Side-chain edits to a minibinder against a Sphingobacterium TetR family regulator

A lysine stands out at the modelled site on this TetR family transcriptional regulator from Sphingobacterium: it carries a positive charge along a helical face otherwise rich in nonpolar side chains. The starting design, a 93-residue minibinder, meets the site with its second and third helices. All structures and outcomes here are computed predictions, not measurements, and real binding may differ.

Target sequence: MARNKEFDPTEKLEKARALFWEKGYHATSMQELVSQMKVNRGSMYTTYGDKHQLFVESLQNYALETYSAYQKAAVGENSPLRCIELIVKKAIARSFEENKVCMIVKSSFEMAPQDEEVKVLLKKLSNALITIFQVFIEKAQQAGEISAGKDARQLAQFIVGNFAGLWQMQSLYNDKKMVEQMAENMLAILR

Starting binder sequence: MKEKAEELLKILKDAVDSGSQLPSSIYDELMEVLAKAIVDFGFTGVDHEYALKAERLFYAAFVFSLRASHGQEVDMDALKAVYEELEKVFAQI

Co-folded model of the target and the binder:
Amino acid sequence: MARNKEFDPTEKLEKARALFWEKGYHATSMQELVSQMKVNRGSMYTTYGDKHQLFVESLQNYALETYSAYQKAAVGENSPLRCIELIVKKAIARSFEENKVCMIVKSSFEMAPQDEEVKVLLKKLSNALITIFQVFIEKAQQAGEISAGKDARQLAQFIVGNFAGLWQMQSLYNDKKMVEQMAENMLAILR
Amino acid sequence: MKEKAEELLKILKDAVDSGSQLPSSIYDELMEVLAKAIVDFGFTGVDHEYALKAERLFYAAFVFSLRASHGQEVDMDALKAVYEELEKVFAQI
Repeated sequence: MARNKEFDPTEKLEKARALFWEKGYHATSMQELVSQMKVNRGSMYTTYGDKHQLFVESLQNYALETYSAYQKAAVGENSPLRCIELIVKKAIARSFEENKVCMIVKSSFEMAPQDEEVKVLLKKLSNALITIFQVFIEKAQQAGEISAGKDARQLAQFIVGNFAGLWQMQSLYNDKKMVEQMAENMLAILR
Repeated sequence: MKEKAEELLKILKDAVDSGSQLPSSIYDELMEVLAKAIVDFGFTGVDHEYALKAERLFYAAFVFSLRASHGQEVDMDALKAVYEELEKVFAQI
């Protein structure tokens, strides 16, 4: 079986990510991580460092998988505006399938106020997603689907900044149709 | 965009040749160029294979940007490998 070595996160890192995503940083113990990953504690420290380093790696792993899944959802679509809609639809579908709050948003509230390294990471993650949406918006402006007079970066920042509201409402109501309608209203700014 | 890609390749080559670290802003610019390449390869471009390569390079640049922003060194062997793949991908822009 061929593997992509450049982007091949270990199975054990994915297990750590799943636990951090479910419970958050502070509520997850090293003993739980060792048990979930099925490694001994010594091997854990040698390979991944301490709990904090493992959490940082888990966030990077989450972002790689998540943003790749978003871009793949737009493959084959010729309308950049429709690509934006498909990406948002994919983000909602994944969130309901996982039945979890977005790890980036969750970590922003838990960690960023007191952890500068995680805050910088989360800012870089947010900027990467903003850039992805900005590129699609610029292409949509070139195609005449979105007004050329609107600021593409600001529109992208608006979309990314409002995802937290979608995830909060999912968490409270577990109503995919409601969240999809909210997303449609959010995206109305592009029209 | 092709012009910016060529500029970034020269900057990366010089850093690899000299063993010099780059500021995070260079990796951020690289991410921007790669994001545009991913879109072009995926929707109006030539080949899904190059879209996948650009995607992997985008996330490699992201990791480099994060390390640089924390004052950590980027592995120069890893940077050289990324440069060599970028040369191939940017030739298709």

That lysine, target K124, forms a salt bridge with binder D28 and a hydrogen bond with binder S65. Along binder helix 2, K36 and V39 rest on target V135, I38 meets Q71, D40 pairs with K139, and V39 and F43 lie against F136. Along helix 3, E55 hydrogen-bonds to target S68, while F58, Y59, F62 and L66 cover the target's A128, L64, L125 and L121. Each step edits the baseline, the best design so far, and edits carry forward only when they yield a new baseline.

1. M31→Q, E55→A, R56→H and Q72→K together rank worse than the starting design. Of these binder residues, only E55 has a steady contact beforehand, and alanine cannot make its hydrogen bond to target S68. The variant has no reliably modelled placement, so that loss is only a plausible cause, and the other edits may contribute. The baseline stands.

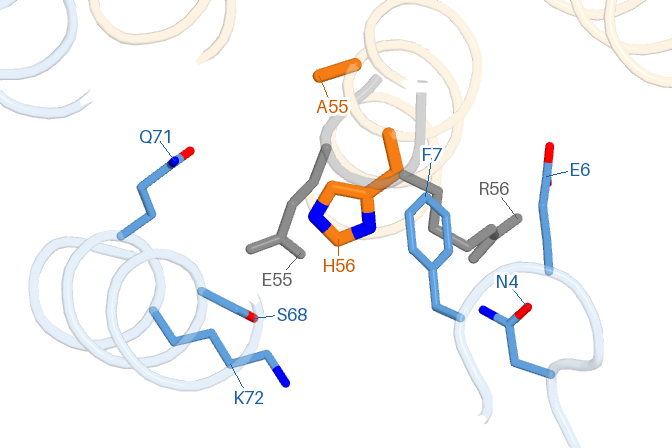
R56→H and E55→A, overlaid on the baseline pose near target S68 and Q71, with old side chains in gray, new ones in orange and target residues in blue. Only one of the repeated predictions is pictured each time, with dashes for its possible hydrogen bonds; the description keeps to bonds found in a majority of the models.

2. V39→D, D40→Y, G42→Q and L66→I are predicted to be severely damaging, and none is kept. In the baseline, binder V39 sits on target V135 and F136, D40 pairs with K139, and L66 touches L121. The variant cannot be placed with confidence. A carboxylate facing nonpolar side chains is a likely liability, although the effect of V39→D is not isolated.

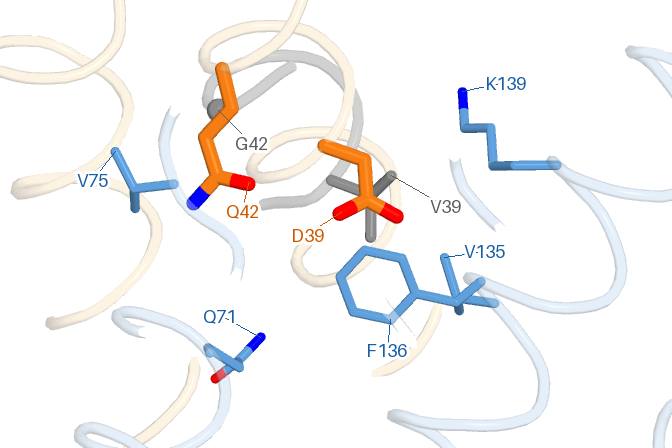
V39→D and G42→Q, with target Q71, V135, F136 and K139.

3. S65→Y alone is predicted to impair binding, so serine stays. The small serine hydroxyl hydrogen-bonds to target K124, whereas the tyrosine variant finds no dependable pose. Tyrosine carries its hydroxyl at the far end of a bulky ring, which probably does not fit so close to the lysine.

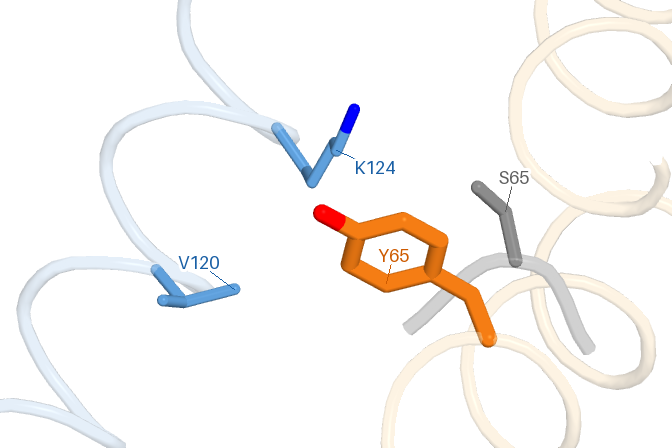
S65→Y beside target V120 and K124.

4. Combining A35→S, R56→L, F62→R and S69→D gives a large predicted loss, and the set is dropped. Binder F62 originally lies against target L121, K124 and L125, while A35 and S69 only graze the surface. Arginine at 62 would bring a positive charge among leucines and next to a lysine. That mismatch is a reasonable suspect, but the new pose is too uncertain to confirm it.

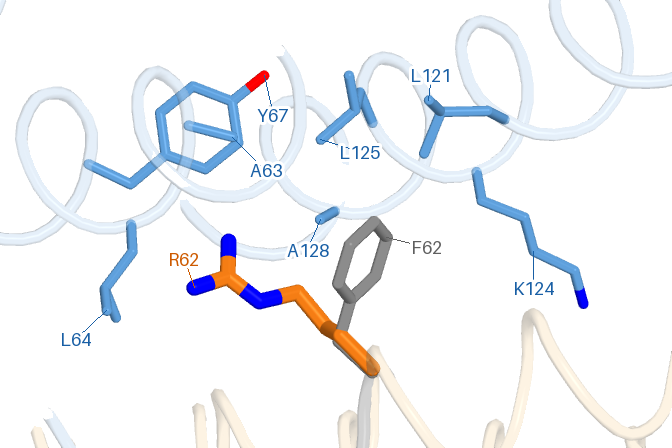
F62→R, overlaid on the baseline pose among target L64, L121, K124 and L125.

5. With D28→T and F43→S, the design ranks far worse, leaving the baseline unchanged. Threonine lacks the charge for the salt bridge to target K124, and serine lacks the ring that rests on target E77, C83 and F136. No trustworthy complex emerges, and either loss, or both, could be responsible.

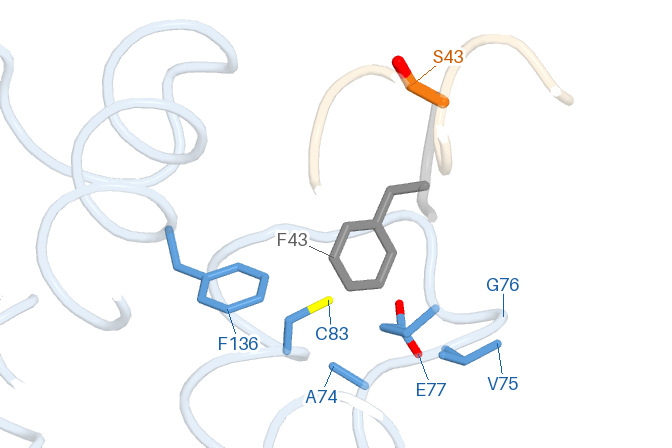
F43→S, overlaid on the baseline pose near target E77, C83 and F136.

6. The single edit A35→E is predicted to diminish binding and is not retained. The alanine, on binder helix 2, makes only glancing contact with target T131 and V135. With glutamate the pose becomes uncertain, perhaps because a charged group would have to shed water against a mostly nonpolar surface.

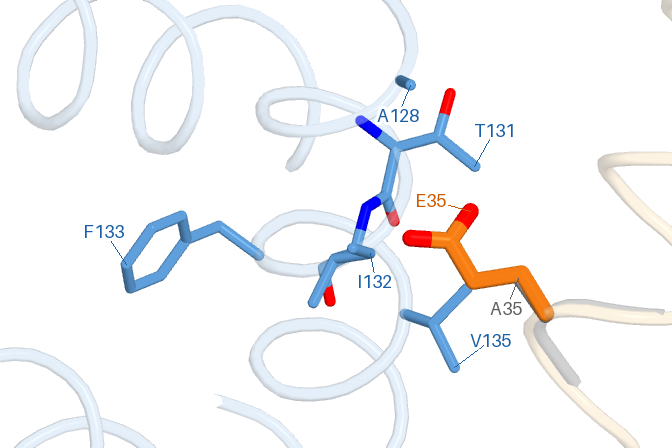
A35→E, overlaid on the baseline pose near target A128, T131, I132 and V135.

7. F43→Q paired with F62→D is predicted to impair binding greatly, and both are discarded. The binder gives up the ring that meets target C83 and F136 and the ring that meets L121 and L125, and it no longer docks convincingly. Polar replacements presumably suit these hydrophobic patches poorly, though their separate costs are unknown.

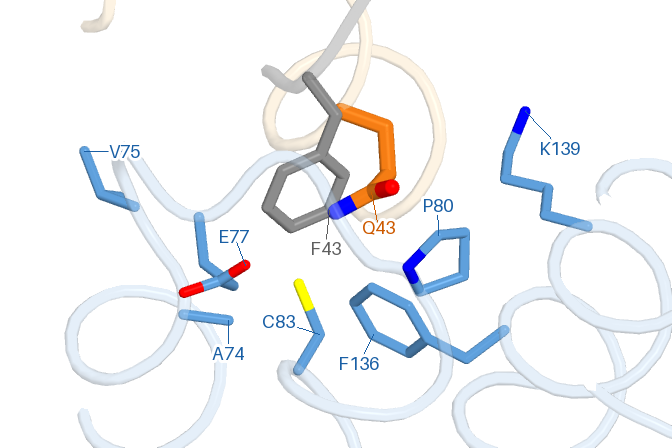
F43→Q with target E77, P80, C83 and F136.

8. A60→V is predicted to be tolerated, with essentially no change in rank. Neither side chain at this position on binder helix 3 makes steady contact with the target, so the extra bulk seems to add nothing to the interface. The baseline keeps alanine.

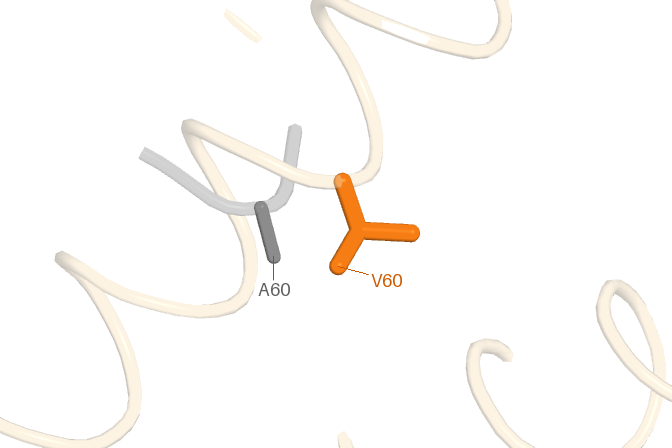
A60→V, with no target residue near enough to be drawn.

9. K36→E ranks about level with the baseline and is not adopted. Lysine and glutamate both lean on target V135. The indifference to charge reversal suggests that this contact uses the methylene groups that the two side chains share.

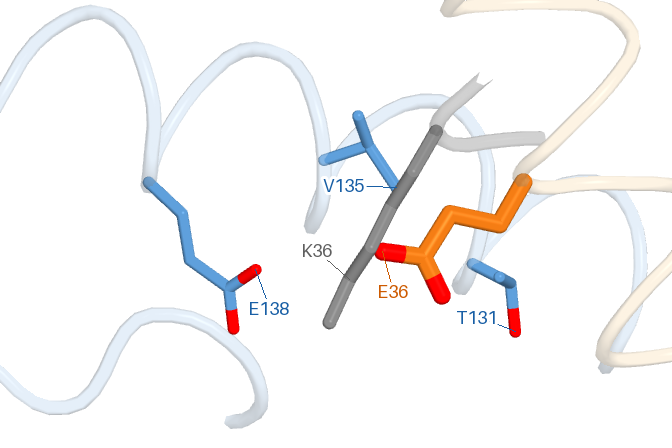
K36→E near target T131, V135 and E138.

10. A35→I produces a large predicted gain and becomes the baseline. Where alanine only brushes target T131 and V135, isoleucine fits against A128, T131 and I132. The branched hydrocarbon appears to fill space left empty between the helices. Since glutamate ranks worse here in step 6, the benefit probably depends on the added volume being nonpolar.

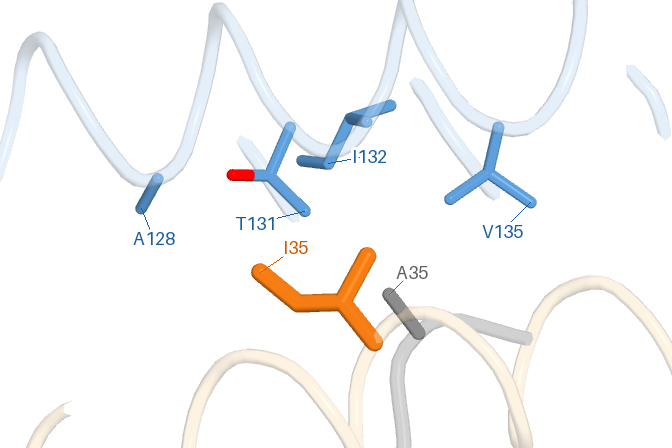
A35→I with target A128, T131, I132 and V135.

11. H70→M and Q72→R are together predicted to boost binding, and both join I35 in the baseline. Binder H70 touches target E117, and methionine reaches V120 as well. In the following binder loop, Q72 has no steady partner, but arginine forms a salt bridge with E117. Elsewhere, binder E55 gains packing against target S68, L66 meets V120, and S69 hydrogen-bonds to K124. The gain cannot be assigned to either edit alone.

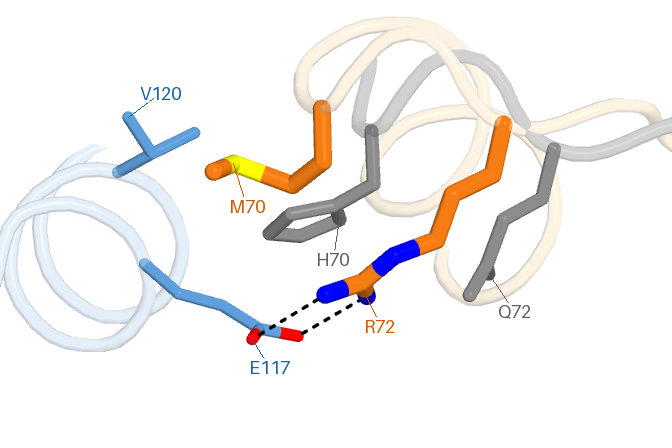
H70→M and Q72→R beside target E117 and V120.

12. The set V39→I, D40→H, D47→P and F62→M is predicted to be advantageous and is carried forward whole. Binder I39 keeps valine's contacts with target V135, F136 and K139 and adds I132. H40 gives up the salt bridge to target K139, and loop position 47 remains without steady contact. M62 holds target Q60, L121 and L125 as phenylalanine does, but not K124. Fuller hydrophobic packing at 39 may outweigh these losses, although no variant tests it separately.

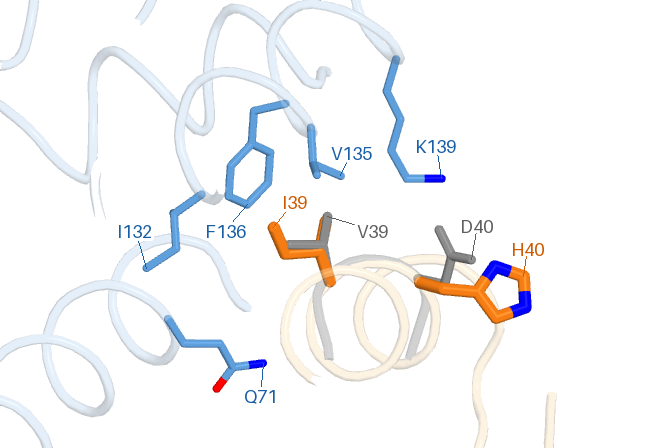
V39→I and D40→H with target I132, V135, F136 and K139.

13. A variant carrying E55→D, Y59→F, M70→A and A81→E ranks worse and is set aside. The shorter D55 loses the hydrogen bond to target S68, A70 no longer reaches E117, and binder L66 slips off E117 and V120. F59 preserves tyrosine's contacts with target Q60 and L64, and position 81 has no steady contact either way. The shortening at 55 and 70 is the likeliest explanation.

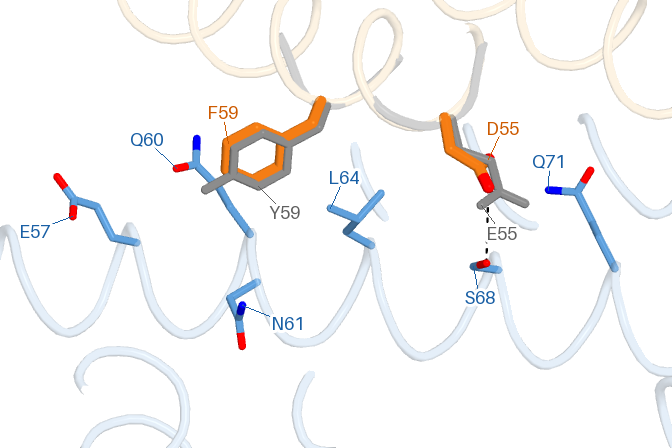
Y59→F and E55→D with target Q60, L64 and S68.

14. R72→K with K88→E is predicted to be neutral, so the baseline holds. Lysine at binder position 72 only skims target E117, in place of arginine's salt bridge. Position 88 stays out of the interface, and binder K36 regains contact with target V135. The salt bridge from 72 thus seems dispensable in this setting.

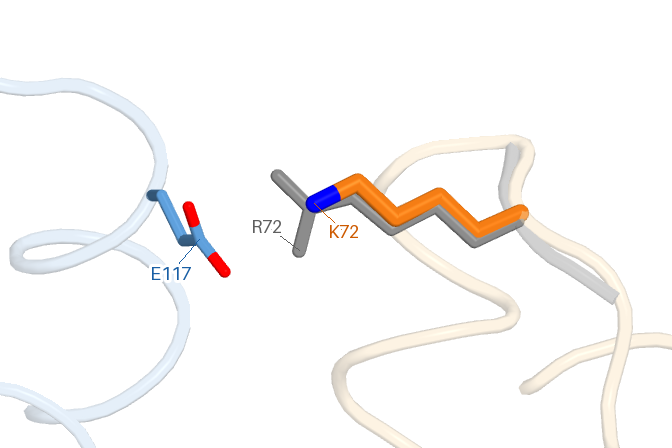
R72→K beside target E117.

15. F43→N, Y59→L, L66→Y and M70→H amount to a predicted loss, and none carries forward. Binder F43 nestles among target N78, P80, C83, F136 and K139, whereas asparagine scarcely reaches K139. L59 retains target Q60 and L64, and H70 touches E117 and V120. Y66 keeps target L121, trades V120 for V56 and hydrogen-bonds to E117. The binder also shifts: K36 meets target V135, but I38 leaves Q71 and I39 leaves I132 and K139. The new contacts apparently fail to offset the loosening along helix 2.

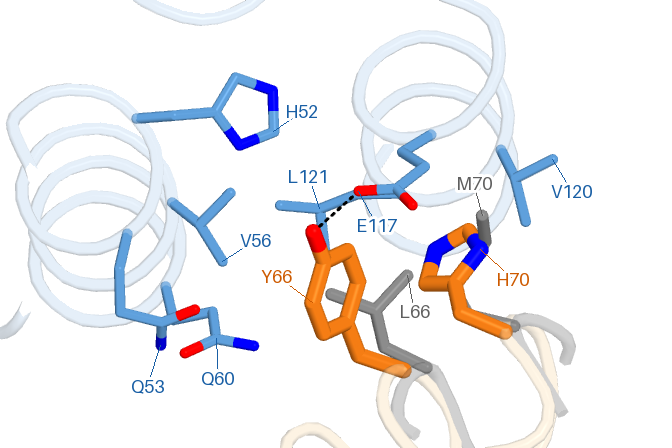
L66→Y and M70→H with target V56, E117, V120 and L121.

16. S65→Q and M70→H are predicted to diminish binding sharply, and the baseline is retained. Glutamine still lies against target K124 but loses serine's hydrogen bond, while histidine touches E117 as methionine does. Binder I38, M62 and L66 lose target Q71, L121 and E117, respectively. Taken with step 3, this suggests that a larger residue at 65 disturbs the wider fit, though H70 may share the cost.

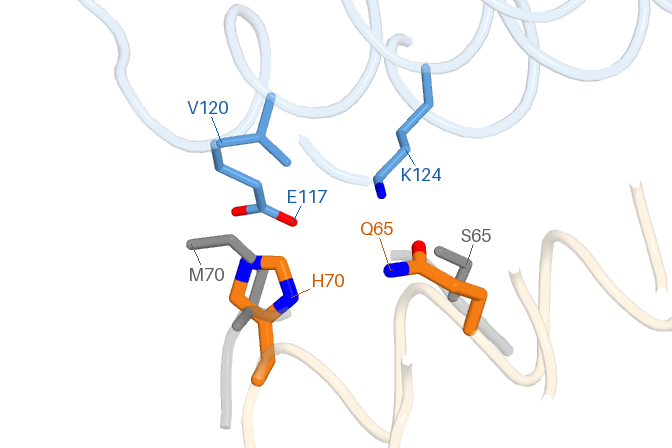
S65→Q and M70→H with target E117, V120 and K124.

17. E32→K and I38→V leave the rank about where it is and are not taken up. Binder position 32 hardly meets target T131 with either charge, V38 maintains the contact with Q71, and K36 picks up V135. The extra methyl group of I38 appears to matter little.

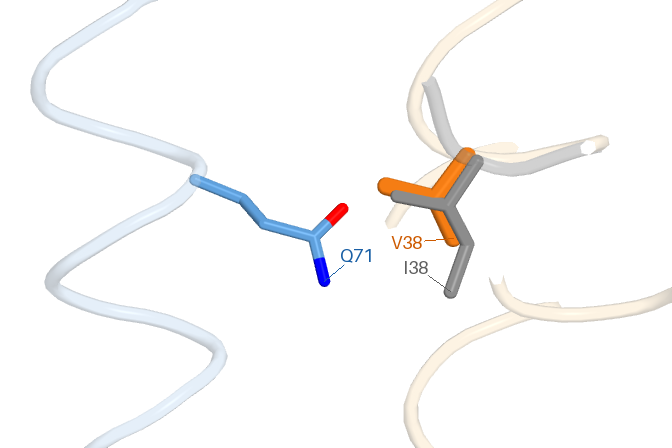
I38→V beside target Q71.

18. E32→D brings neither a predicted gain nor a loss, and glutamate stays. Aspartate turns a marginal contact with target T131 into a hydrogen bond, and binder K36 again settles on V135. These additions do not show in the rank, possibly because the new hydrogen bond merely replaces one to water.

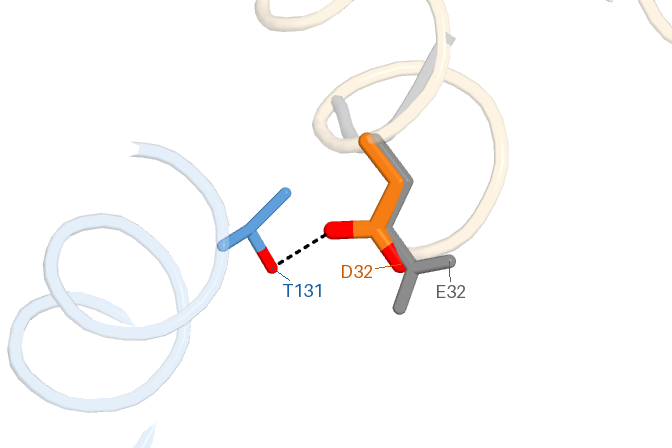
E32→D beside target T131.

The best design overall is the baseline from step 12, which ranks far better than the start and has a confidently predicted interface. It carries A35→I, V39→I, D40→H, D47→P, F62→M, H70→M and Q72→R.

Final binder sequence: MKEKAEELLKILKDAVDSGSQLPSSIYDELMEVLIKAIIHFGFTGVPHEYALKAERLFYAAMVFSLRASMGREVDMDALKAVYEELEKVFAQI

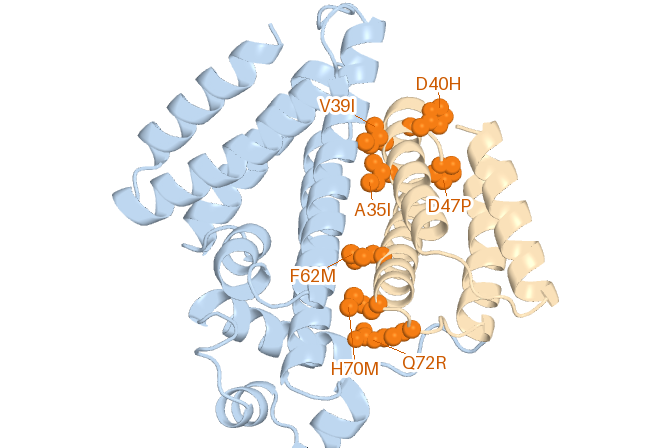
The final complex, with the target in pale blue, the binder in pale orange and side chains that differ from the start as orange spheres.

Against this target, the predictions favor a hydrophobic ridge on binder helix 2. Isoleucine at 35, facing target A128, T131 and I132, is the only edit with a predicted gain on its own. Isoleucine at 39 and phenylalanine at 43 extend the ridge to target F136 and C83. On helix 3, they favor methionine or phenylalanine at 62 against target L121 and L125, flanked by binder F58, Y59 and L66.

Around that core, the favored design surrounds target K124 with an aspartate at 28 and small serines at 65 and 69, and reaches target S68 with a glutamate at 55. M70 and R72 face target E117, although lysine at 72 appears tolerated. Binder positions 32, 36, 38 and 60 accept the substitutions tried with little predicted effect.

The predictions argue against glutamate at 35 and bulk at 65. They also disfavor polar or charged residues at 39, 43 and 62 and much-reduced reach at 55 and 70, though that evidence comes only from combined edits.